Client: The target is the chromosome partitioning protein ParB from Machinavirus, possibly just one domain: MGTYREGPESTVTHRSHDYSVDALLDIAERHSLVQIPVSRIEWILNETTLDDERVKNADTDYPIIVLHEGSLYIVLDGAHRLAKAVAEGRDTIAAKILVPANLPKPVR

The starting minibinder is: NRIRLLKRINVYLPDGDKAKLLIARIEEYGDYIMAVVPEDATEEERQEALEEAAEEYEREYGN

A model of the two together, with the target as the first chain:
């Protein structure tokens, strides 16, 4: 299978560092799938710019990537999937949970 | 005005006691802070905890 690149490398910003989403996905592959209460992670959606069509088309069968930092659960990837789960009234969402020690070297 | 509360979440501490997790935006830096307070914390105590978290944030990440 060839590689696919949609455009500039996707990144997420956390604590003033930018992380490659591809690197996060590679790391998360080794993590167990868990169900996370939506109530613990939905807080970020009010601070996230979301595309309504992407929310509508999101596939919540793919786990989101969540960072557990202190007492916070922070969405690193999958905000549109989370927004869809919230819109559907779901109590939980499938996730891969990372801790700060799991984070890859930032790209910036 | 420098700290904007985003969410209060009911949580359990490791010892089983009830607490509230406060999540806020520190506007100057465009980032998030958090504080954990007792379930019965007053509004004044909640504000103090967030100010302390903001001060800690500034020591770690400030200019």
């Amino acid at each position: 299978m060839g590689t696919y690149r949609e455009g500039p490398e996707s990144t997420v910003t956390h604590r003033s560092h930018d992380y490659s989403v591809d690197a996060l996905l590679d790391i998360a592959e080794r993590h167990s799938l868990v169900q996370i209460p939506v109530s613990r992670i939905e807080w970020i959606l009010n601070e996230t710019t979301l595309d309504d069509e992407r929310v509508k088309n999101a596939d919540t069968d793919y786990p989101i990537i969540v960072l557990h930092e202190g007492s916070l659960y922070i969405v690193l990837d999958g905000a549109h999937r989370l927004a869809k789960a919230v819109a559907e009234g779901r109590d939980t969402i499938a996730a891969k949970i990372l801790v700060p020690a799991n984070l890859p070297k930032p790209v910036r | 005005n420098r700290i904007r509360l985003l969410k209060r979440i009911n949580v359990y501490l490791p010892d089983g006691d009830k607490a509230k997790l406060l999540i806020a935006r520190i506007e100057e830096y465009g980032d998030y802070i958090m504080a954990v307070v007792p379930e019965d914390a007053t509004e004044e105590e909640r504000q103090e905890a967030l100010e302390e978290a903001a001060e800690e944030y500034e020591r770690e990440y400030g200019n």

Where do they meet?

Consultant: The site includes the target's helical residues Arg40, Trp43, Ile44 and Glu47, strand residues Leu72 and Ile74, and loop residues Arg15 and Ser71. The binder covers it with three strands and part of a helix. All structures and binding effects here are computed, with nothing made or measured.

Client: What does the binder mutation p.Leu21Asn do in the first trial?

Consultant: The variant is predicted to bind more weakly. Leu21, on the binder's second strand, rests against target Ser71. Losing that nonpolar contact may matter here, but the variant has no reliable placement to inspect.

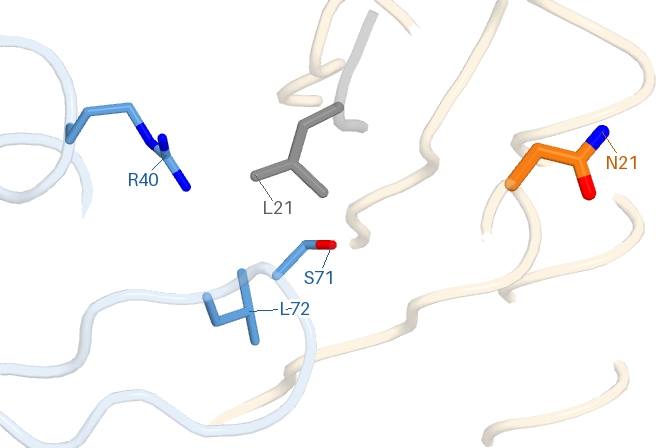
p.Leu21Asn overlaid on the earlier pose near target Arg40, Ser71 and Leu72, with the old side chain gray, the new orange and target residues blue. Here and below, any dashes link polar atoms that lie close in one sampled model; some don't hold up in repeat predictions, and the text doesn't count them.

Client: And p.Asp15Asn?

Consultant: Predicted binding is essentially unchanged. This binder loop position makes no lasting target contact, charged or neutral. The starting sequence remains the best design so far.

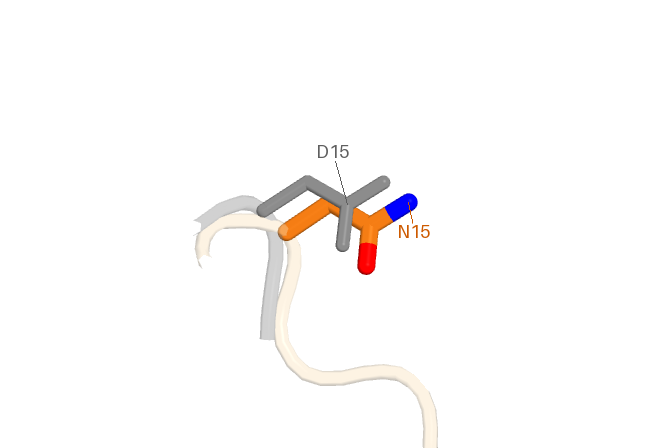
p.Asp15Asn, with no target residue close enough to draw.

Client: What about p.Asn1Pro, p.Lys7Ala and p.Leu21Asn together?

Consultant: They give a poorer predicted binder, with an uncertain pose. Binder Asn1 lies off the interface, while first-strand Lys7 lies against target Trp43 and forms a salt bridge with target Glu42. Alanine cannot keep that bridge, but Asn21 is unfavorable alone, so the blame is unclear.

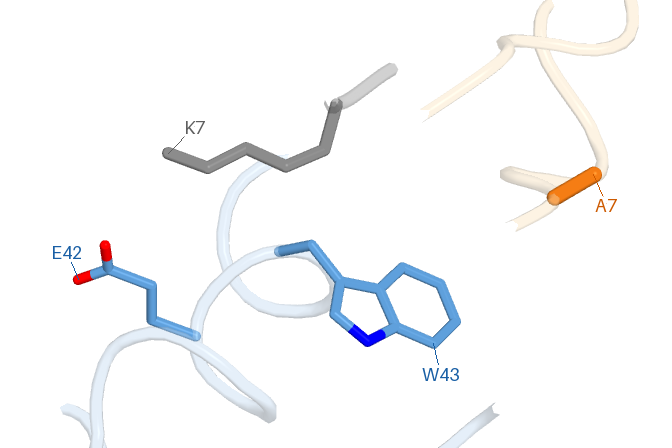
p.Lys7Ala overlaid on the earlier pose beside target Glu42 and Trp43.

Client: Suppose p.Lys7Ala and p.Leu21Asn come with p.Asp17Glu?

Consultant: Predicted binding stays about level. Binder Ala7 loses the bridge but still touches target Trp43, and the amide of binder Asn21 hydrogen-bonds to the backbone of target Ser71. Binder position 17 stays off the interface. Gains and losses may cancel, and nothing is carried forward.

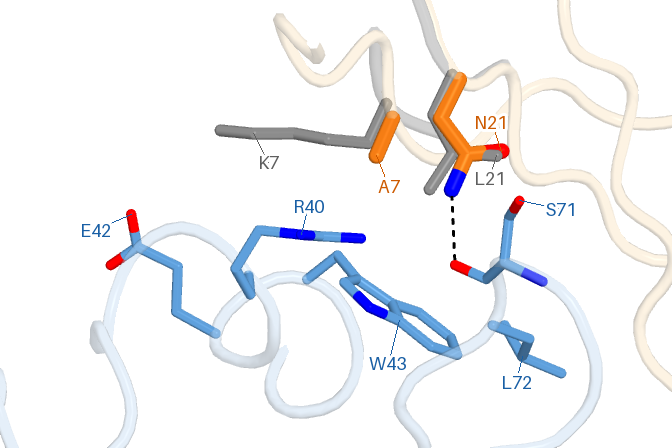
p.Leu21Asn and p.Lys7Ala with target Glu42, Trp43 and Ser71.

Client: How does p.Tyr12Lys fare?

Consultant: It makes no appreciable difference to predicted binding. Although on the binder's first strand, neither the ring nor the lysine engages the target steadily.

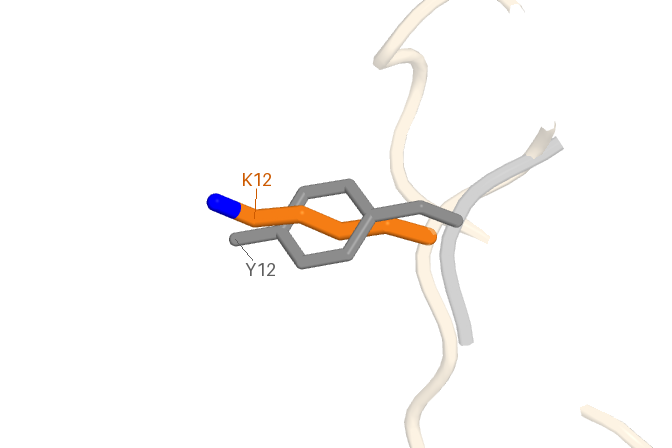
p.Tyr12Lys, with no target residue within drawing range.

Client: What follows from p.Arg4Tyr, p.Ile23Met and p.Val36Gln?

Consultant: Weaker binding is predicted, without a dependable pose. In the starting binder's strands, Arg4 pairs with target Glu47, Ile23 nestles against target Trp43 and Leu72, and Val36 grazes target Ser71. Losing the positive charge or the branched hydrophobic shape could each hurt.

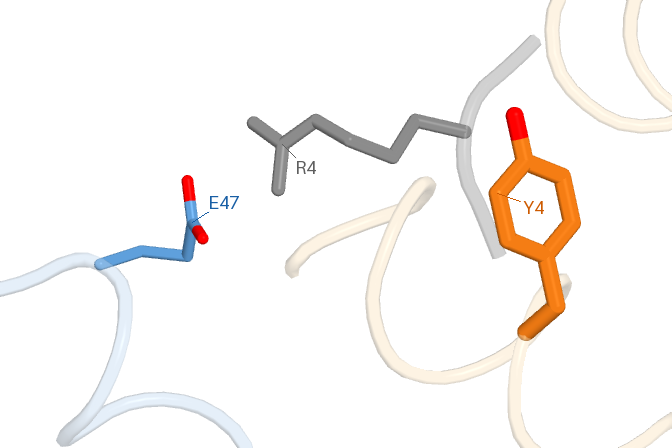
p.Arg4Tyr overlaid on the earlier pose near target Glu47.

Client: And p.Arg4Lys, p.Ile23Val and p.Tyr32Trp?

Consultant: This is a poorer predicted binder, and its placement is unresolved. Tyr32, on the binder's third strand, lies against target Trp43, Ile44 and Glu47, and its backbone hydrogen-bonds to target Arg15. Each substitution keeps its chemical class but changes size, so a snug fit may be disturbed.

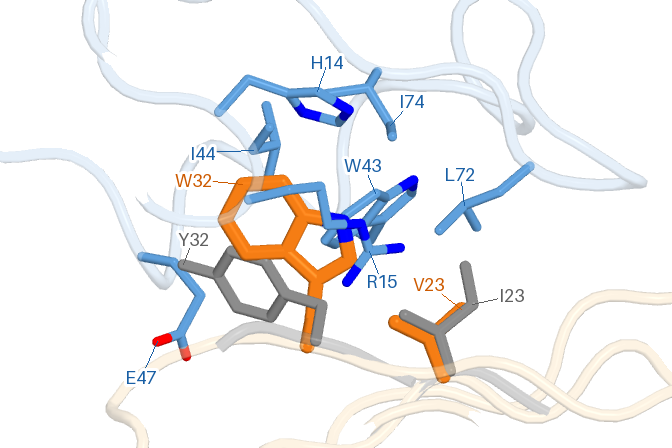
p.Tyr32Trp and p.Ile23Val among target Arg15, Trp43, Ile44, Glu47 and Leu72.

Client: What happens with p.Arg2Lys, p.Pro14Val and p.Met34Ile?

Consultant: The design is predicted to bind more weakly. Only third-strand Met34 starts with steady contacts, against target Gly70, Ser71 and Leu72; the others sit in binder loops. Branched isoleucine might fit less easily than flexible methionine, but the pose is too uncertain to tell.

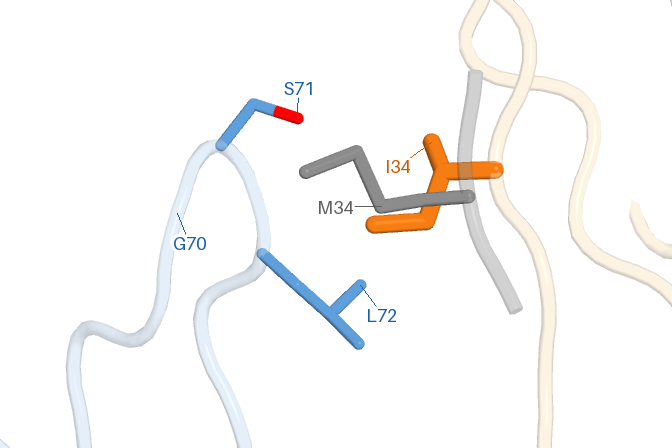
p.Met34Ile beside target Gly70, Ser71 and Leu72.

Client: How about p.Leu6Phe, p.Leu21Gln and p.Tyr32Arg?

Consultant: A poorer predicted binder results, with no trustworthy pose. Leu6, on the binder's first strand, normally meets target Trp43 and Glu47. Besides enlarging it, this trial puts a polar group by target Ser71 and swaps the ring at binder position 32 for a charge, which plausibly suits that largely hydrophobic patch badly.

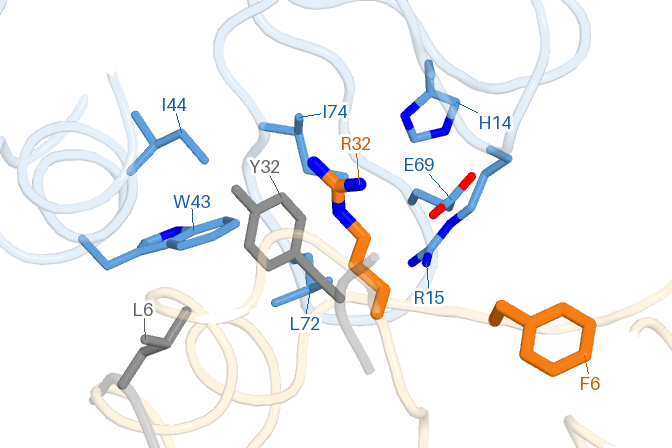
p.Tyr32Arg and p.Leu6Phe overlaid on the earlier pose near target Arg15, Trp43 and Ile44.

Client: And p.Leu6Phe with p.Tyr32Trp and p.Ile33Tyr?

Consultant: Again the variant is predicted to bind more weakly and cannot be placed reliably. Binder Ile33 has no stable target contact to lose. Enlarging both binder residues 6 and 32 may crowd target Trp43, though the third change could affect the fold.

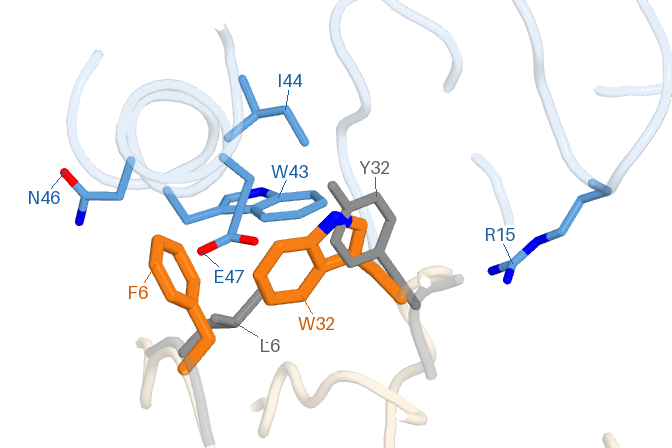
p.Tyr32Trp and p.Leu6Phe overlaid on the earlier pose around target Trp43, Ile44 and Glu47.

Client: What do p.Lys7Ala, p.Met34Ala and p.Glu48Ala do?

Consultant: This variant is predicted to bind much more tightly, and becomes the best design so far with all three mutations. Binder Ala7 keeps target Trp43 without the Glu42 bridge. Binder Ala34 keeps target Leu72 but gives up Gly70 and Ser71, while position 48, in the binder's helix, remains off the interface. Less bulk may let the strands settle better, but the contacts alone don't explain the gain, and no mutation is isolated.

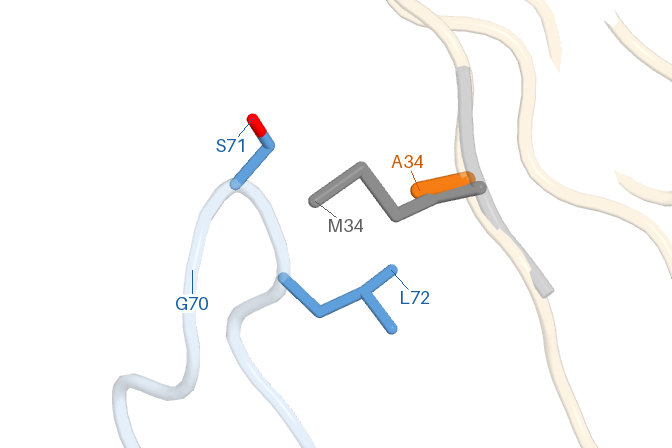
p.Met34Ala facing target Gly70, Ser71 and Leu72.

Client: On that background, what does p.Tyr32His do?

Consultant: Much weaker binding is predicted. Binder His32 keeps the backbone bond to target Arg15, still touches target Trp43 and gains a hydrogen bond to target Glu47. However, it loses target Ile44 and the pose shifts. The smaller, more polar ring apparently cannot fill tyrosine's place.

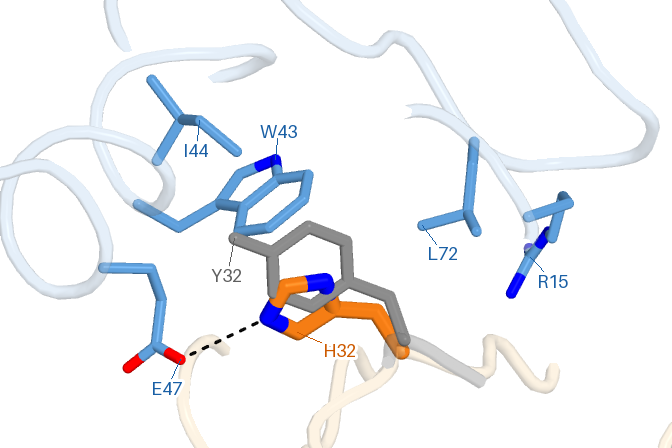
p.Tyr32His with target Arg15, Trp43, Ile44 and Glu47.

Client: And p.Arg4Ile, p.Asp31Tyr and p.Ala48Glu?

Consultant: That is a far poorer predicted binder, lacking a credible pose. It removes the charges that pair binder Arg4 with target Glu47 and third-strand Asp31 with target Arg15. Those losses are likely contributors, although restoring binder Glu48 could also matter.

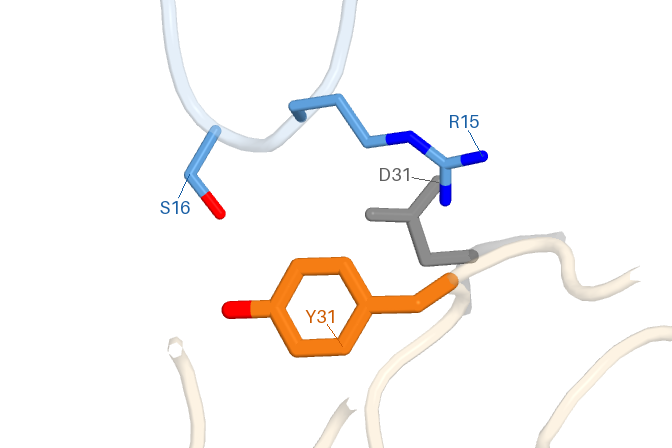
p.Asp31Tyr overlaid on the earlier pose beside target Arg15 and Ser16.

Client: What about p.Tyr57Pro?

Consultant: Predicted binding holds about steady. Tyr57, in the binder's helix, only brushes target Arg15, and proline loses that touch. Meanwhile binder Leu21 settles against target Arg40, and binder Tyr32 reaches target Ile74. Proline can disrupt helices, yet no net cost shows. The mutation is not kept.

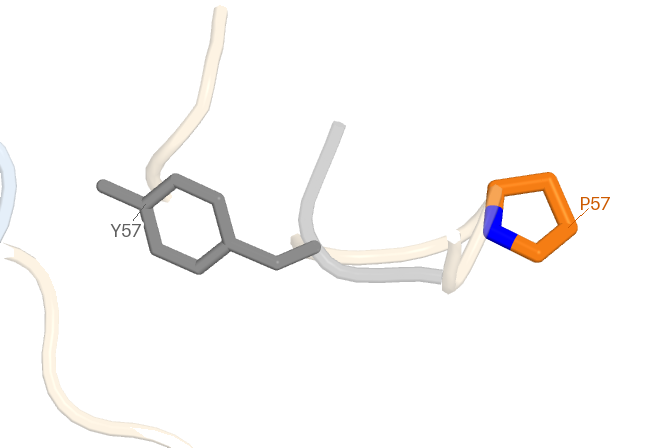
p.Tyr57Pro, with the old binder overlaid on the new pose and no target residue near enough to draw.

Client: How does p.Asp31Glu compare?

Consultant: It is predicted to bind far more weakly. Binder Glu31 still touches target Arg15, but trades the salt bridge for hydrogen bonds to the backbone of target Arg15 and Ser16. The charge is identical, so the extra methylene probably misplaces the carboxylate.

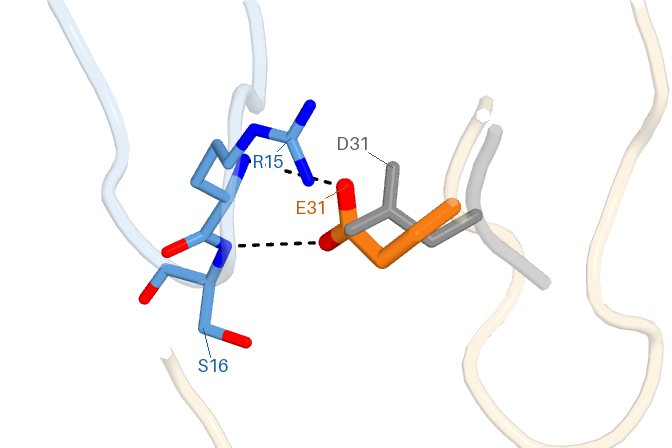
p.Asp31Glu next to target Arg15 and Ser16.

Client: And p.Leu6Phe, p.Val11Tyr and p.Ala34Val?

Consultant: Together they make a much poorer predicted binder. Binder Phe6 keeps target Trp43 and Glu47 and adds a backbone hydrogen bond to target Asn46. Binder position 11 trades a faint touch on target Arg40 for one on Ser71, and binder Val34 still meets target Leu72. Binder Ile9 replaces Ala7 against target Trp43, suggesting that the added bulk unsettles the first strand.

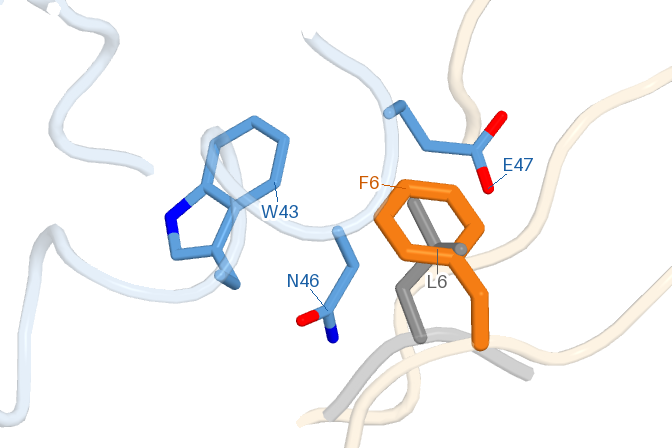
p.Leu6Phe against target Trp43, Asn46 and Glu47.

Client: What does p.Leu21Asn do to the best design so far?

Consultant: Here it is predicted to bind more tightly, and it is carried forward. Binder Leu21 now only skims target Arg40 and Ser71, whereas Asn21 hydrogen-bonds to the Ser71 backbone. Binder Tyr32 also gains target Leu72 and Ile74, and binder Ala34 gains target Ser71. The same mutation is unfavorable in the starting sequence, so its value depends on context, perhaps on the room left by the alanines.

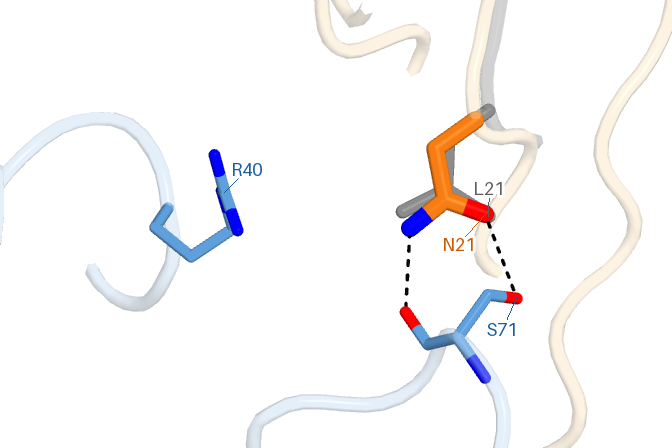
p.Leu21Asn beside target Arg40 and Ser71.

Client: And p.Arg25Tyr, p.Asp31Ser and p.Tyr32Trp?

Consultant: Predicted binding becomes much weaker. On the binder's second strand, Tyr25 loses arginine's salt bridge to target Glu47. Binder Ser31 hydrogen-bonds to target Arg15 but offers no negative charge, and binder Trp32 keeps most of tyrosine's contacts while losing target Leu72. Any of these could contribute.

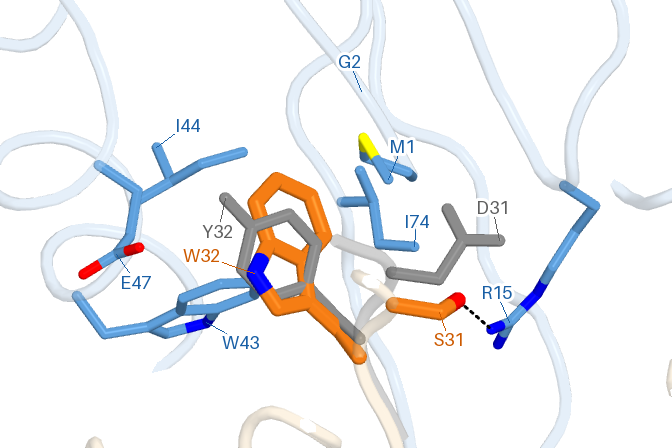
p.Tyr32Trp and p.Asp31Ser with target Arg15, Trp43, Ile44, Glu47 and Ile74.

Client: Which design comes out best overall?

Consultant: The one carrying p.Lys7Ala, p.Leu21Asn, p.Met34Ala and p.Glu48Ala. It is a far better predicted binder than the start, with a confidently modelled interface. Its sequence is: NRIRLLARINVYLPDGDKAKNLIARIEEYGDYIAAVVPEDATEEERQAALEEAAEEYEREYGN

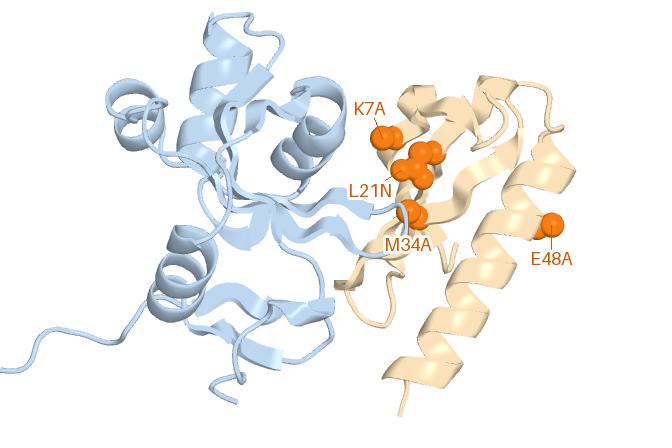
The final complex, with the target pale blue, the binder pale orange and side chains that differ from the start as orange spheres.

Client: So what does this target want from a binder?

Consultant: The predictions favor a closely fitted hydrophobic center: binder Tyr32 against target Trp43, Ile44, Leu72 and Ile74, supported by binder Leu6 and Ile23. Around it, they favor binder Arg4 and Arg25 pairing with target Glu47, and the short Asp31 beside target Arg15, although that contact is no longer a salt bridge in the final model. Binder Ile9 covers target Arg40, while binder Tyr57 and Tyr61 flank target Arg15.

Small side chains at binder positions 7 and 34 are favored as a set with Ala48, and in that setting Asn21 is preferred, bonding to the target's Ser71 backbone.

The clearest changes to avoid are histidine at binder position 32 and glutamate at 31, both of which lose predicted affinity despite new hydrogen bonds. Enlarging binder positions 6, 32 or 34 and removing the arginines also look unfavorable, though that evidence comes only from combined mutations.